# Mutating a nanobody against an immunity protein 35 domain

The target is an immunity protein 35 domain-containing protein from Pseudomonadota, possibly just one domain of it. The binder is a 117-residue nanobody.

Target sequence: MLTFSKARRLAETWVEVTCGKEVELIRDAAIAKPYGWVFFYQSSAHLRDPDDFSSALIGNSPFLIDRDSGEIKVFGMARDTAFYLKEFESTLPPGQIYRKPEQPIWS

Starting nanobody: QLQLVESGGGLVQAGGSLRLSCTASGSTYAMGWFRQGPGKEREFVAVISLSRGKTYYVDSVKGRFTISRDNAKNTLYLQMNSLKSEDTAVYYCAAFPSPLNLNAAYWGKGTRVTVSS

A model of the two together, with the target as the first chain:
Amino acid sequence: MLTFSKARRLAETWVEVTCGKEVELIRDAAIAKPYGWVFFYQSSAHLRDPDDFSSALIGNSPFLIDRDSGEIKVFGMARDTAFYLKEFESTLPPGQIYRKPEQPIWS
Amino acid sequence: QLQLVESGGGLVQAGGSLRLSCTASGSTYAMGWFRQGPGKEREFVAVISLSRGKTYYVDSVKGRFTISRDNAKNTLYLQMNSLKSEDTAVYYCAAFPSPLNLNAAYWGKGTRVTVSS
């Protein structure tokens, strides 16, 4: 099983490779689940000035890192995050759903 | 759960106008419009921040479309002028609950706009 520290490194790398160095994880938006973590990301410029939409990623899809497999599952845009989480949970054995989540530690 | 209800779609001739409306059931940071044309992916159209009213548009609609809101009615509008056949799409209202998170949107069910040549 991945620790949060390892999942964070994977998420940061995925964002850099996919979107470039001008995009970063939104730390306080991350969702901890028994089976992994959902990460959100945005351009650094927009995070510094939330009313500047010209550099913003708008409607970009969050992704889950499965702590058991290390798989990165990119969600869709057409439904909310809760829908995609329910869809993903329907594929999991019950033992992975009833575990205590590991909360993010960013420091 | 945030609910979004769009209205105002329909059939219109090229060069014509339509105004779309979207009523939100709760507070949010920003709201916007996306559209999905036949055989295409959903694409961004326009966004407005609810705090300062700052707007941003995709280049293809600049000067033709105007996004606005009525805070008292919690209603988002899209005024669409000089419509082209390329604007034919299902238009979706979107809400963004956080100023720092524009990728976790709530969506309406859409309203269809058909522009005839």

Numbering runs sequentially along each chain, without an antibody scheme. The target's site centers on a loop bearing acidic Asp51 and hydrophobic Phe53 and Ile58. Around it lie a strand carrying Phe40, a helix carrying His46 and Leu47, and the stretch from Met77 to Thr81. The nanobody meets this surface with framework residues and its three binding loops, CDR1, CDR2 and CDR3.

Every structure and change in binding here is computed, not measured.

## Round 1: Val47Met/Arg52His/Asn103Lys

Does Val47Met/Arg52His/Asn103Lys reduce the starting binder's affinity for the target?

Result: Yes, predicted affinity falls sharply. Originally, framework Val47 rests against target Phe53, Arg52 in CDR2 forms a salt bridge with target Asp51, and Asn103 in CDR3 meets target Phe40 and Asn60. The variant cannot be placed reliably, and no single mutation can be blamed. We keep the starting design.

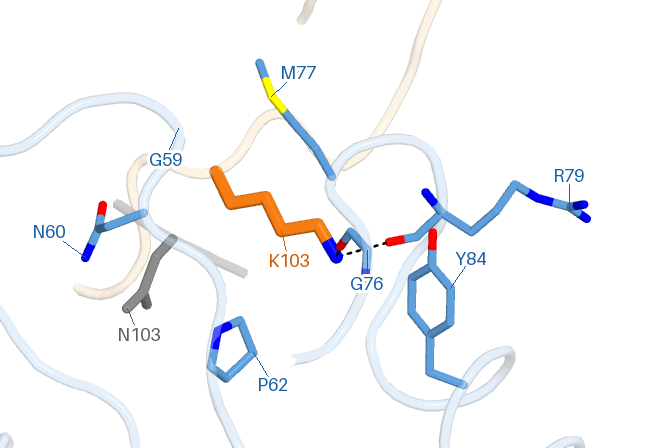
Asn103Lys near target Asn60, Pro62 and Arg79, with the old side chain gray, the new one orange and target residues blue. Dashes in these pictures mark polar contacts in a single prediction; a bond that most other predictions lack is treated as absent in the text.

## Round 2: Phe96Asp

Would the binder bind better or worse after Phe96Asp?

Result: Worse, by prediction, so phenylalanine stays. At the base of CDR3, its ring lies against target Ile58. The variant's pose is uncertain, but a small, charged side chain is probably a poor substitute in this nonpolar setting.

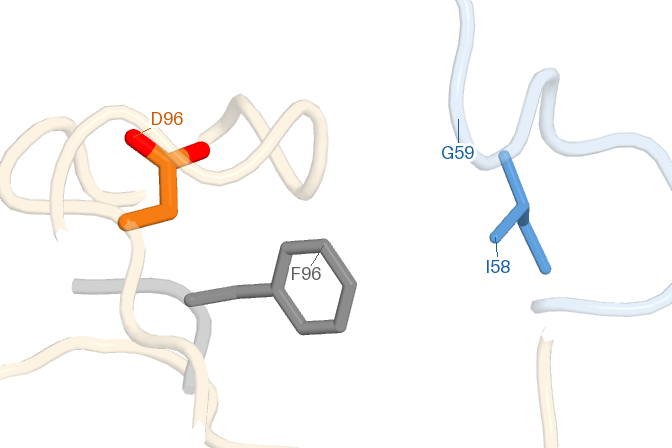
Phe96Asp beside target Ile58 and Gly59.

## Round 3: Leu100Trp

Gain, loss or no change from Leu100Trp?

Result: Essentially no predicted change, and we keep leucine. This CDR3 residue leans on target Leu47, whereas tryptophan only grazes target Ile26, Gln42 and Leu47. The extra bulk apparently finds no snug fit.

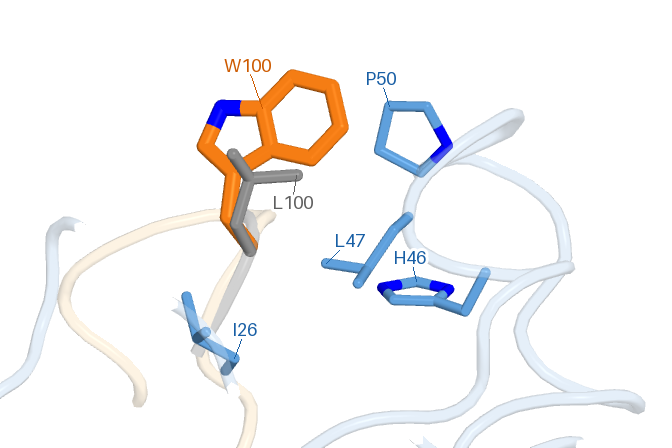
Leu100Trp near target Ile26, His46, Leu47 and Pro50.

## Round 4: Val47Glu

Hypothetically, would Val47Glu make this binder worse at binding the target or better?

Result: Far worse in the prediction, so valine stays. Valine offers target Phe53 a nonpolar surface. No dependable pose emerges with glutamate, whose charge would probably be costly to bury against that ring.

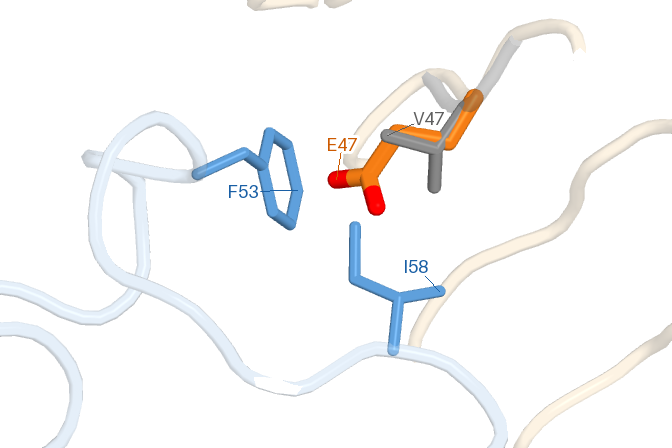
Val47Glu, overlaid on the earlier design's pose, beside target Phe53 and Ile58.

## Round 5: Ser51Gln/Tyr56Thr/Pro99Trp

Does Ser51Gln/Tyr56Thr/Pro99Trp reduce binding to the target?

Result: Yes, predicted binding drops greatly, and we discard the set. In the CDR2 region, Ser51 skims target Asp51, and Tyr56 covers target Phe53 and Ser54. In CDR3, Pro99 touches target Pro50, and its backbone hydrogen-bonds to target His46. Lost aromatic surface or a reshaped loop could matter, but the new contacts are too uncertain to say.

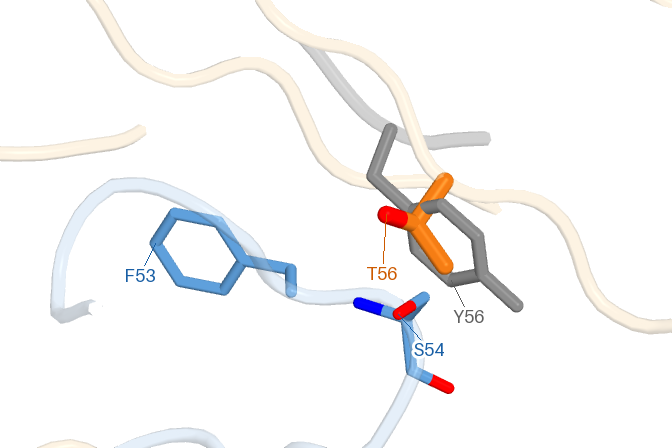
Tyr56Thr beside target Phe53 and Ser54.

## Round 6: Tyr56Asn/Asn101Leu/Ala104Tyr

Is this a worse binder after Tyr56Asn/Asn101Leu/Ala104Tyr than the best design so far?

Result: No, it is expected to bind about the same, and is not adopted. Binder Asn56 loses target Ser54 but still touches Phe53 and hydrogen-bonds to its backbone. In CDR3, Leu101 keeps target Phe40 but loses Ile26, while Tyr104 reaches target Asp80. Together with shifts elsewhere, these gains and losses may cancel.

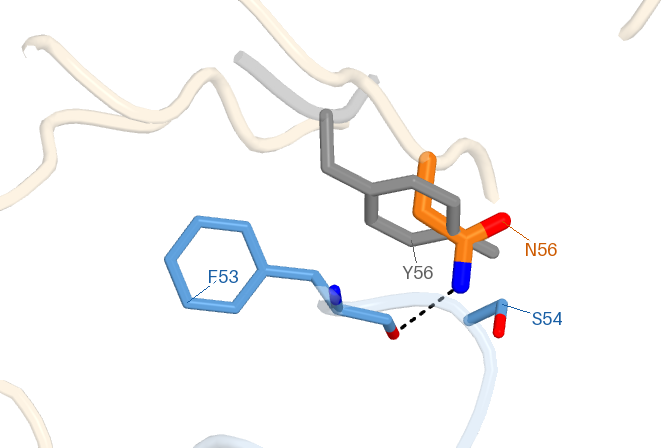
Tyr56Asn beside target Phe53 and Ser54.

## Round 7: Tyr29Gly

Does Tyr29Gly reduce the binder's affinity for the target?

Result: No, it raises predicted affinity, and we carry it forward. Tyr29 in CDR1 touches target Phe53 and hydrogen-bonds to the backbone of target Pro50. Glycine makes no lasting contact, but binder Leu100 now reaches that proline. Perhaps removing the ring lets neighboring loops settle better, outweighing the lost bond.

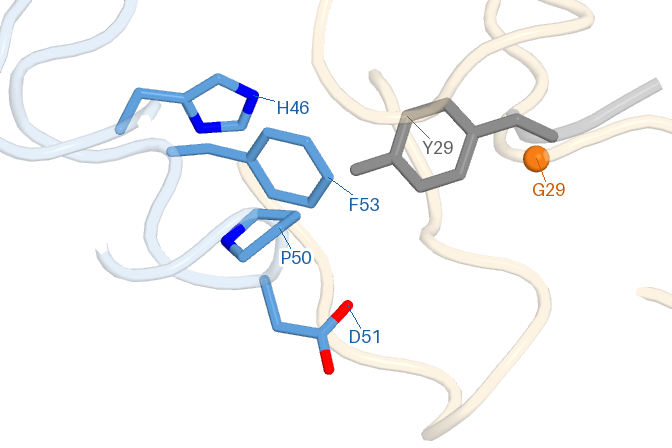
Tyr29Gly near target Pro50, Asp51 and Phe53.

## Round 8: Leu100Ala

Would the binder bind better or worse after Leu100Ala?

Result: Neither, predicted binding is similar, so leucine remains. Its packing against target Leu47 and Pro50 gives way to glancing contacts, which suggests that this packing contributes little on balance.

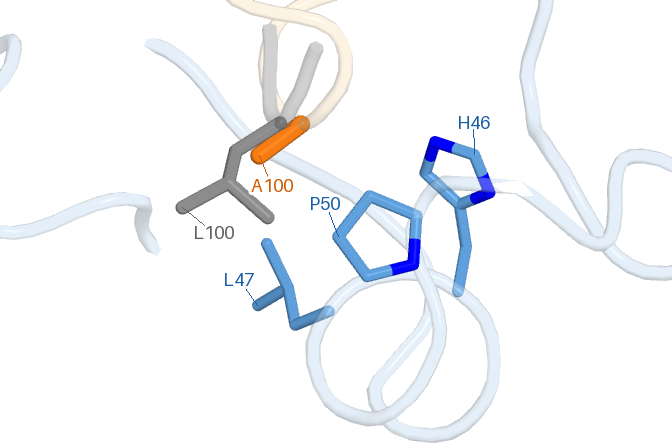
Leu100Ala beside target His46, Leu47 and Pro50.

## Round 9: Ser98Asp

Gain, loss or no change from Ser98Asp?

Result: No appreciable change is predicted, and serine stays. Neither side chain at this CDR3 position steadily engages the target, which may explain why the charge is tolerated. Binder Asn103 loses touch with target Pro62 at no evident cost.

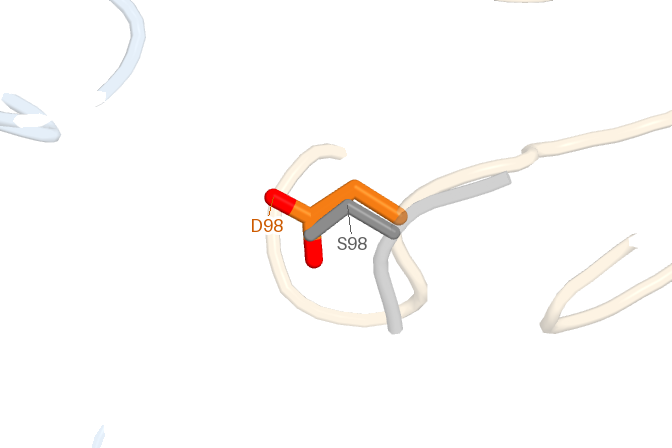
Ser98Asp, with no target residue close enough to draw.

## Round 10: Val47Phe

Hypothetically, would Val47Phe make this binder worse or better?

Result: Far worse, as modelled, and we reject it. Both side chains touch target Phe53, so contacts alone do not explain the loss. With the glutamate result, it suggests that this position needs something compact as well as nonpolar.

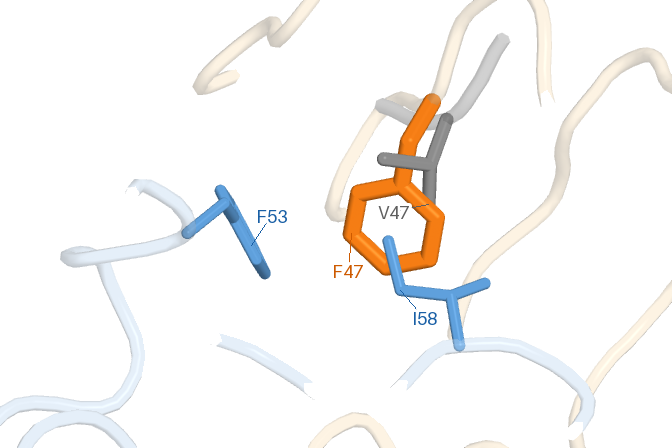
Val47Phe beside target Phe53 and Ile58.

## Round 11: Ser49Asn/Leu102Ser/Asn103Trp

Does Ser49Asn/Leu102Ser/Asn103Trp reduce binding to the target?

Result: Yes, predicted binding falls steeply, and none is kept. Binder Ser49 hydrogen-bonds to target Asp51. In CDR3, Leu102 nestles among target His46, Phe53 and Ile58, and Asn103 bonds to the backbone of target Asn60. Serine may leave a hydrophobic gap and tryptophan may crowd its neighbors, but there is no trustworthy pose to check.

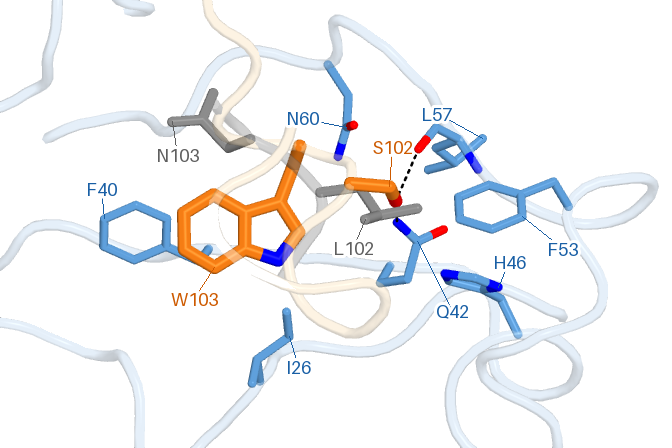
Asn103Trp and Leu102Ser near target Phe40, His46, Phe53 and Asn60.

## Round 12: Val47Met

Is this a worse binder after Val47Met than the best design so far?

Result: Yes, it is predicted to bind worse, so valine stays. Methionine keeps target Phe53 and adds Ile58, yet its longer chain probably fits this spot poorly. It may therefore account for part of the loss in round 1.

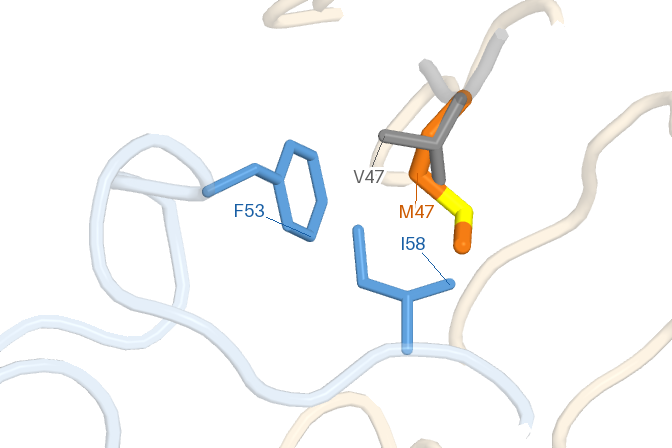
Val47Met beside target Phe53 and Ile58.

## Round 13: Arg52Tyr

Does Arg52Tyr reduce the binder's affinity for the target?

Result: No, predicted affinity is about level, and arginine remains. Tyrosine still touches target Asp51 but cannot form the salt bridge. That bridge may be worth little, or a new backbone hydrogen bond between binder Ala104 and target Asn60 may compensate.

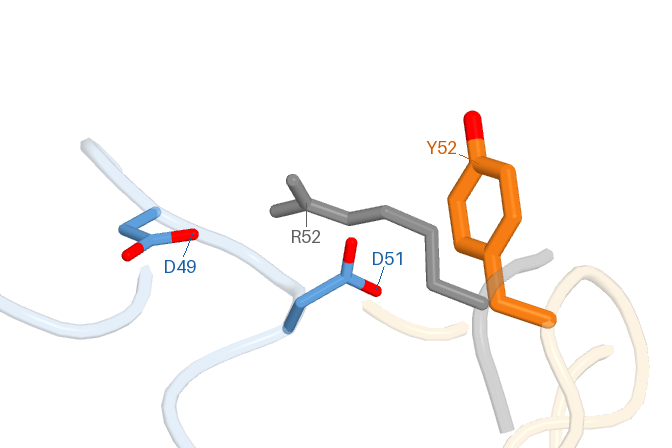
Arg52Tyr near target Asp49 and Asp51.

## Round 14: Ser51Asp/Arg52Lys/Ala104Asn

Would the binder bind better or worse after Ser51Asp/Arg52Lys/Ala104Asn?

Result: Better, by prediction, and all three join Tyr29Gly. The binder's new Asp51 makes no stable contact, while Lys52 preserves the salt bridge to the target's Asp51. Unlike alanine, binder Asn104 meets target Phe40 and hydrogen-bonds to Thr81, and binder Tyr106 gains target Asp80. These added contacts could explain the gain, though no mutation is tested alone.

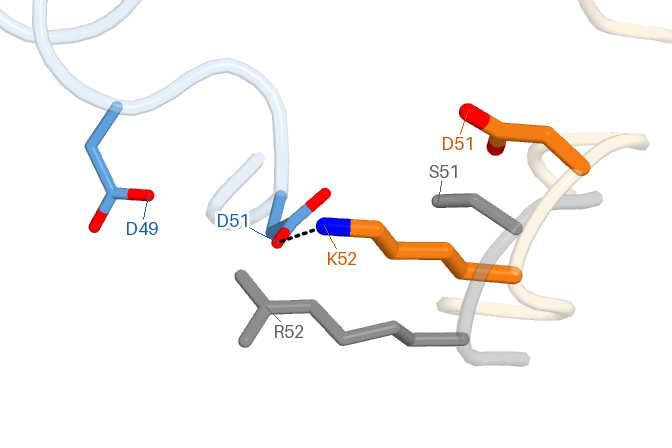
Arg52Lys and Ser51Asp near target Asp49 and Asp51.

## Round 15: Leu100Ile

Gain, loss or no change from Leu100Ile?

Result: A predicted gain, which we keep. Both residues lie against target His46, Leu47 and Pro50 and hydrogen-bond through their backbone to target Gln42. Binder Phe34 and Arg42 even lose target Met77, so the contacts do not explain the improvement. Since tryptophan and alanine change little, isoleucine's branching near the backbone may matter more than size.

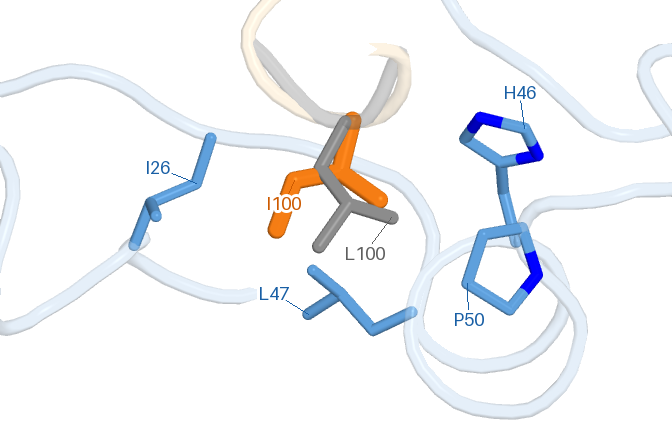
Leu100Ile beside target His46, Leu47 and Pro50.

## Round 16: Phe96Leu

Hypothetically, would Phe96Leu make this binder worse or better?

Result: Far worse, as computed, and we discard it. Phenylalanine by now only brushes target Ile58, yet with leucine that contact goes and the pose shifts. Binder Pro99 loses its bond to target His46, and the two chains' Asp51 residues bring like charges together. With aspartate also unfavorable, the ring may be propping up the binding surface.

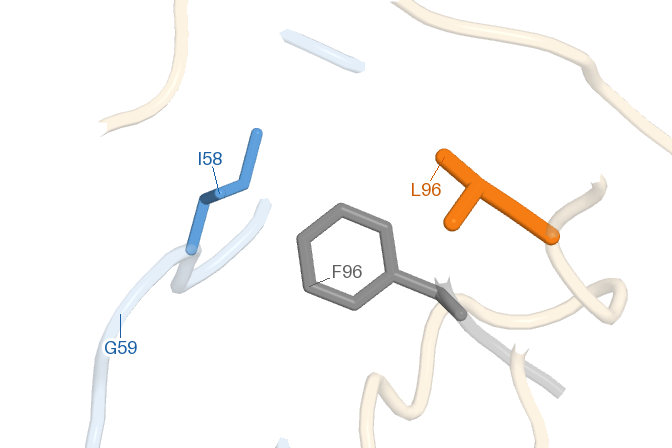
Phe96Leu near target Ile58 and Gly59.

## Round 17: Pro99Ala/Ile100Ala/Asn103Gln

Does Pro99Ala/Ile100Ala/Asn103Gln reduce binding to the target?

Result: Yes, it reduces predicted binding and is dropped. Binder Ala99 keeps the backbone bond to target His46, but Ala100 retains only target Pro50. Binder Gln103 trades a hydrogen bond with target Asn60 for one with the backbone of Ser61. Thinner packing could contribute, as could the two Asp51 residues again drawing close.

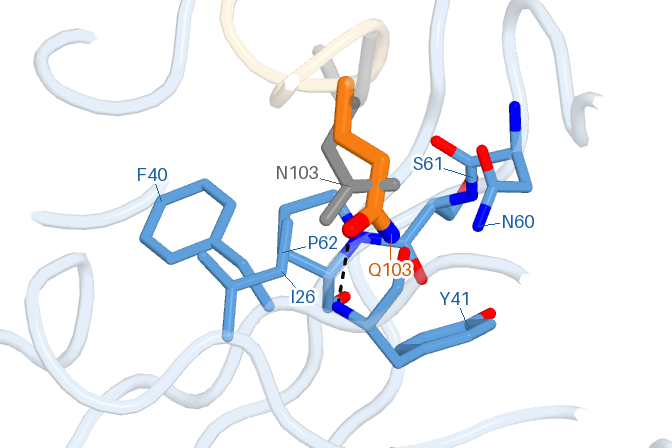
Asn103Gln among target Phe40, Tyr41, Asn60 and Ser61.

## Round 18: Tyr56Gly/Leu102Val/Tyr106Arg

Is this a worse binder after Tyr56Gly/Leu102Val/Tyr106Arg than the best design so far?

Result: Yes, it is expected to bind far worse, and we set it aside. Binder Gly56 scarcely reaches target Phe53, and Val102 loses that ring while keeping target Ile58 and Gly59. At the end of CDR3, Arg106 forms a salt bridge with target Asp80, apparently too little to offset the lost hydrophobic cover.

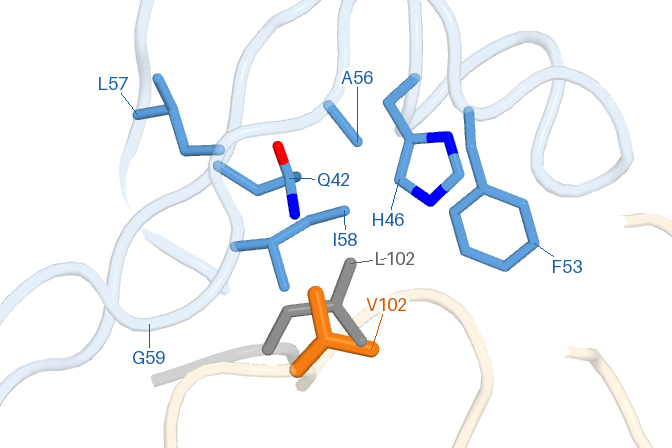
Leu102Val among target Phe53, Ile58 and Gly59.

## Round 19: Ser49Tyr/Asn101Lys/Asn103Ile

Does Ser49Tyr/Asn101Lys/Asn103Ile reduce the binder's affinity for the target?

Result: Yes, predicted affinity falls greatly, and none is retained. Binder Ser49 sits against target Phe53, and binder Asn101 against target Ile26 and Phe40, where bulk and charge, respectively, may be unwelcome. Isoleucine also lacks the amide of binder Asn103, a residue that hydrogen-bonds to target Tyr41 and Asn60. Without a reliable pose, the cause stays open.

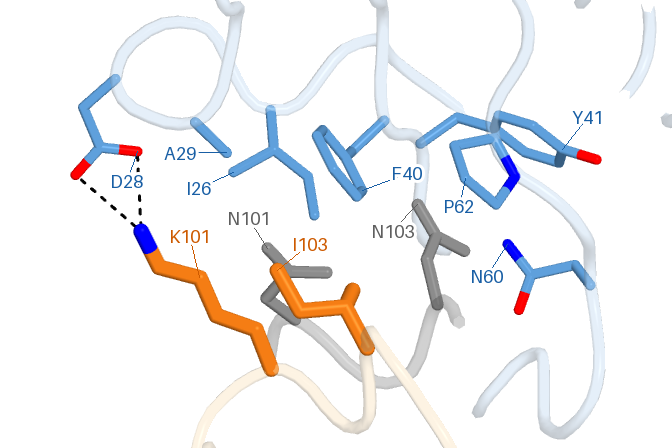
Asn103Ile and Asn101Lys near target Ile26, Phe40, Tyr41 and Asn60.

## The best design and what the target wants

The overall best comes from round 15 and carries Tyr29Gly/Ser51Asp/Arg52Lys/Leu100Ile/Ala104Asn. It is predicted to bind far better than the start, with a confidently modelled interface.

Final nanobody: QLQLVESGGGLVQAGGSLRLSCTASGSTGAMGWFRQGPGKEREFVAVISLDKGKTYYVDSVKGRFTISRDNAKNTLYLQMNSLKSEDTAVYYCAAFPSPINLNNAYWGKGTRVTVSS

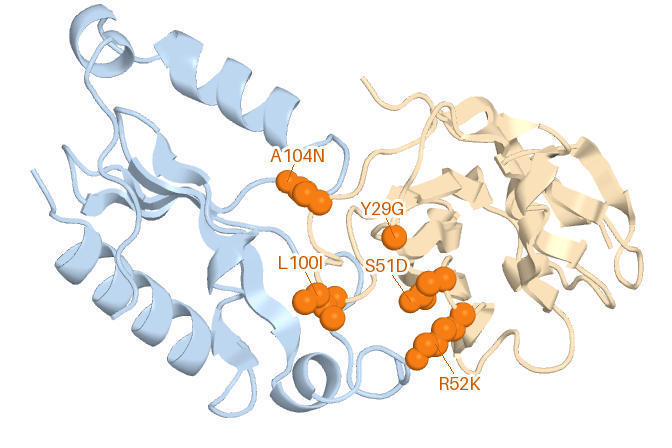
The final complex, with the target pale blue, the binder pale orange and side chains that differ from the start as orange spheres.

The predictions favor well-fitted hydrophobic cover for target Phe53 and Ile58, supplied by binder Phe34, Phe44, Val47, Tyr56 and Leu102. Single mutations argue most clearly for compact valine at binder position 47 and a supporting phenylalanine at 96. The case for leucine at 102, small serine at 49 and hydrogen-bonding asparagine at 103 rests on combined mutations.

Around this core, the predictions favor glycine over tyrosine at binder position 29, isoleucine at 100, and Asp51, Lys52 and Asn104 as a group. Binder positions 52, 98 and 100 tolerate the single substitutions tried.

They disfavor charge or extra bulk at binder position 47, removing the ring at 96, and combinations that uncover target Phe53 or replace binder Asn103. Poses that push the binder's Asp51 toward the target's Asp51 also accompany weaker predicted binding.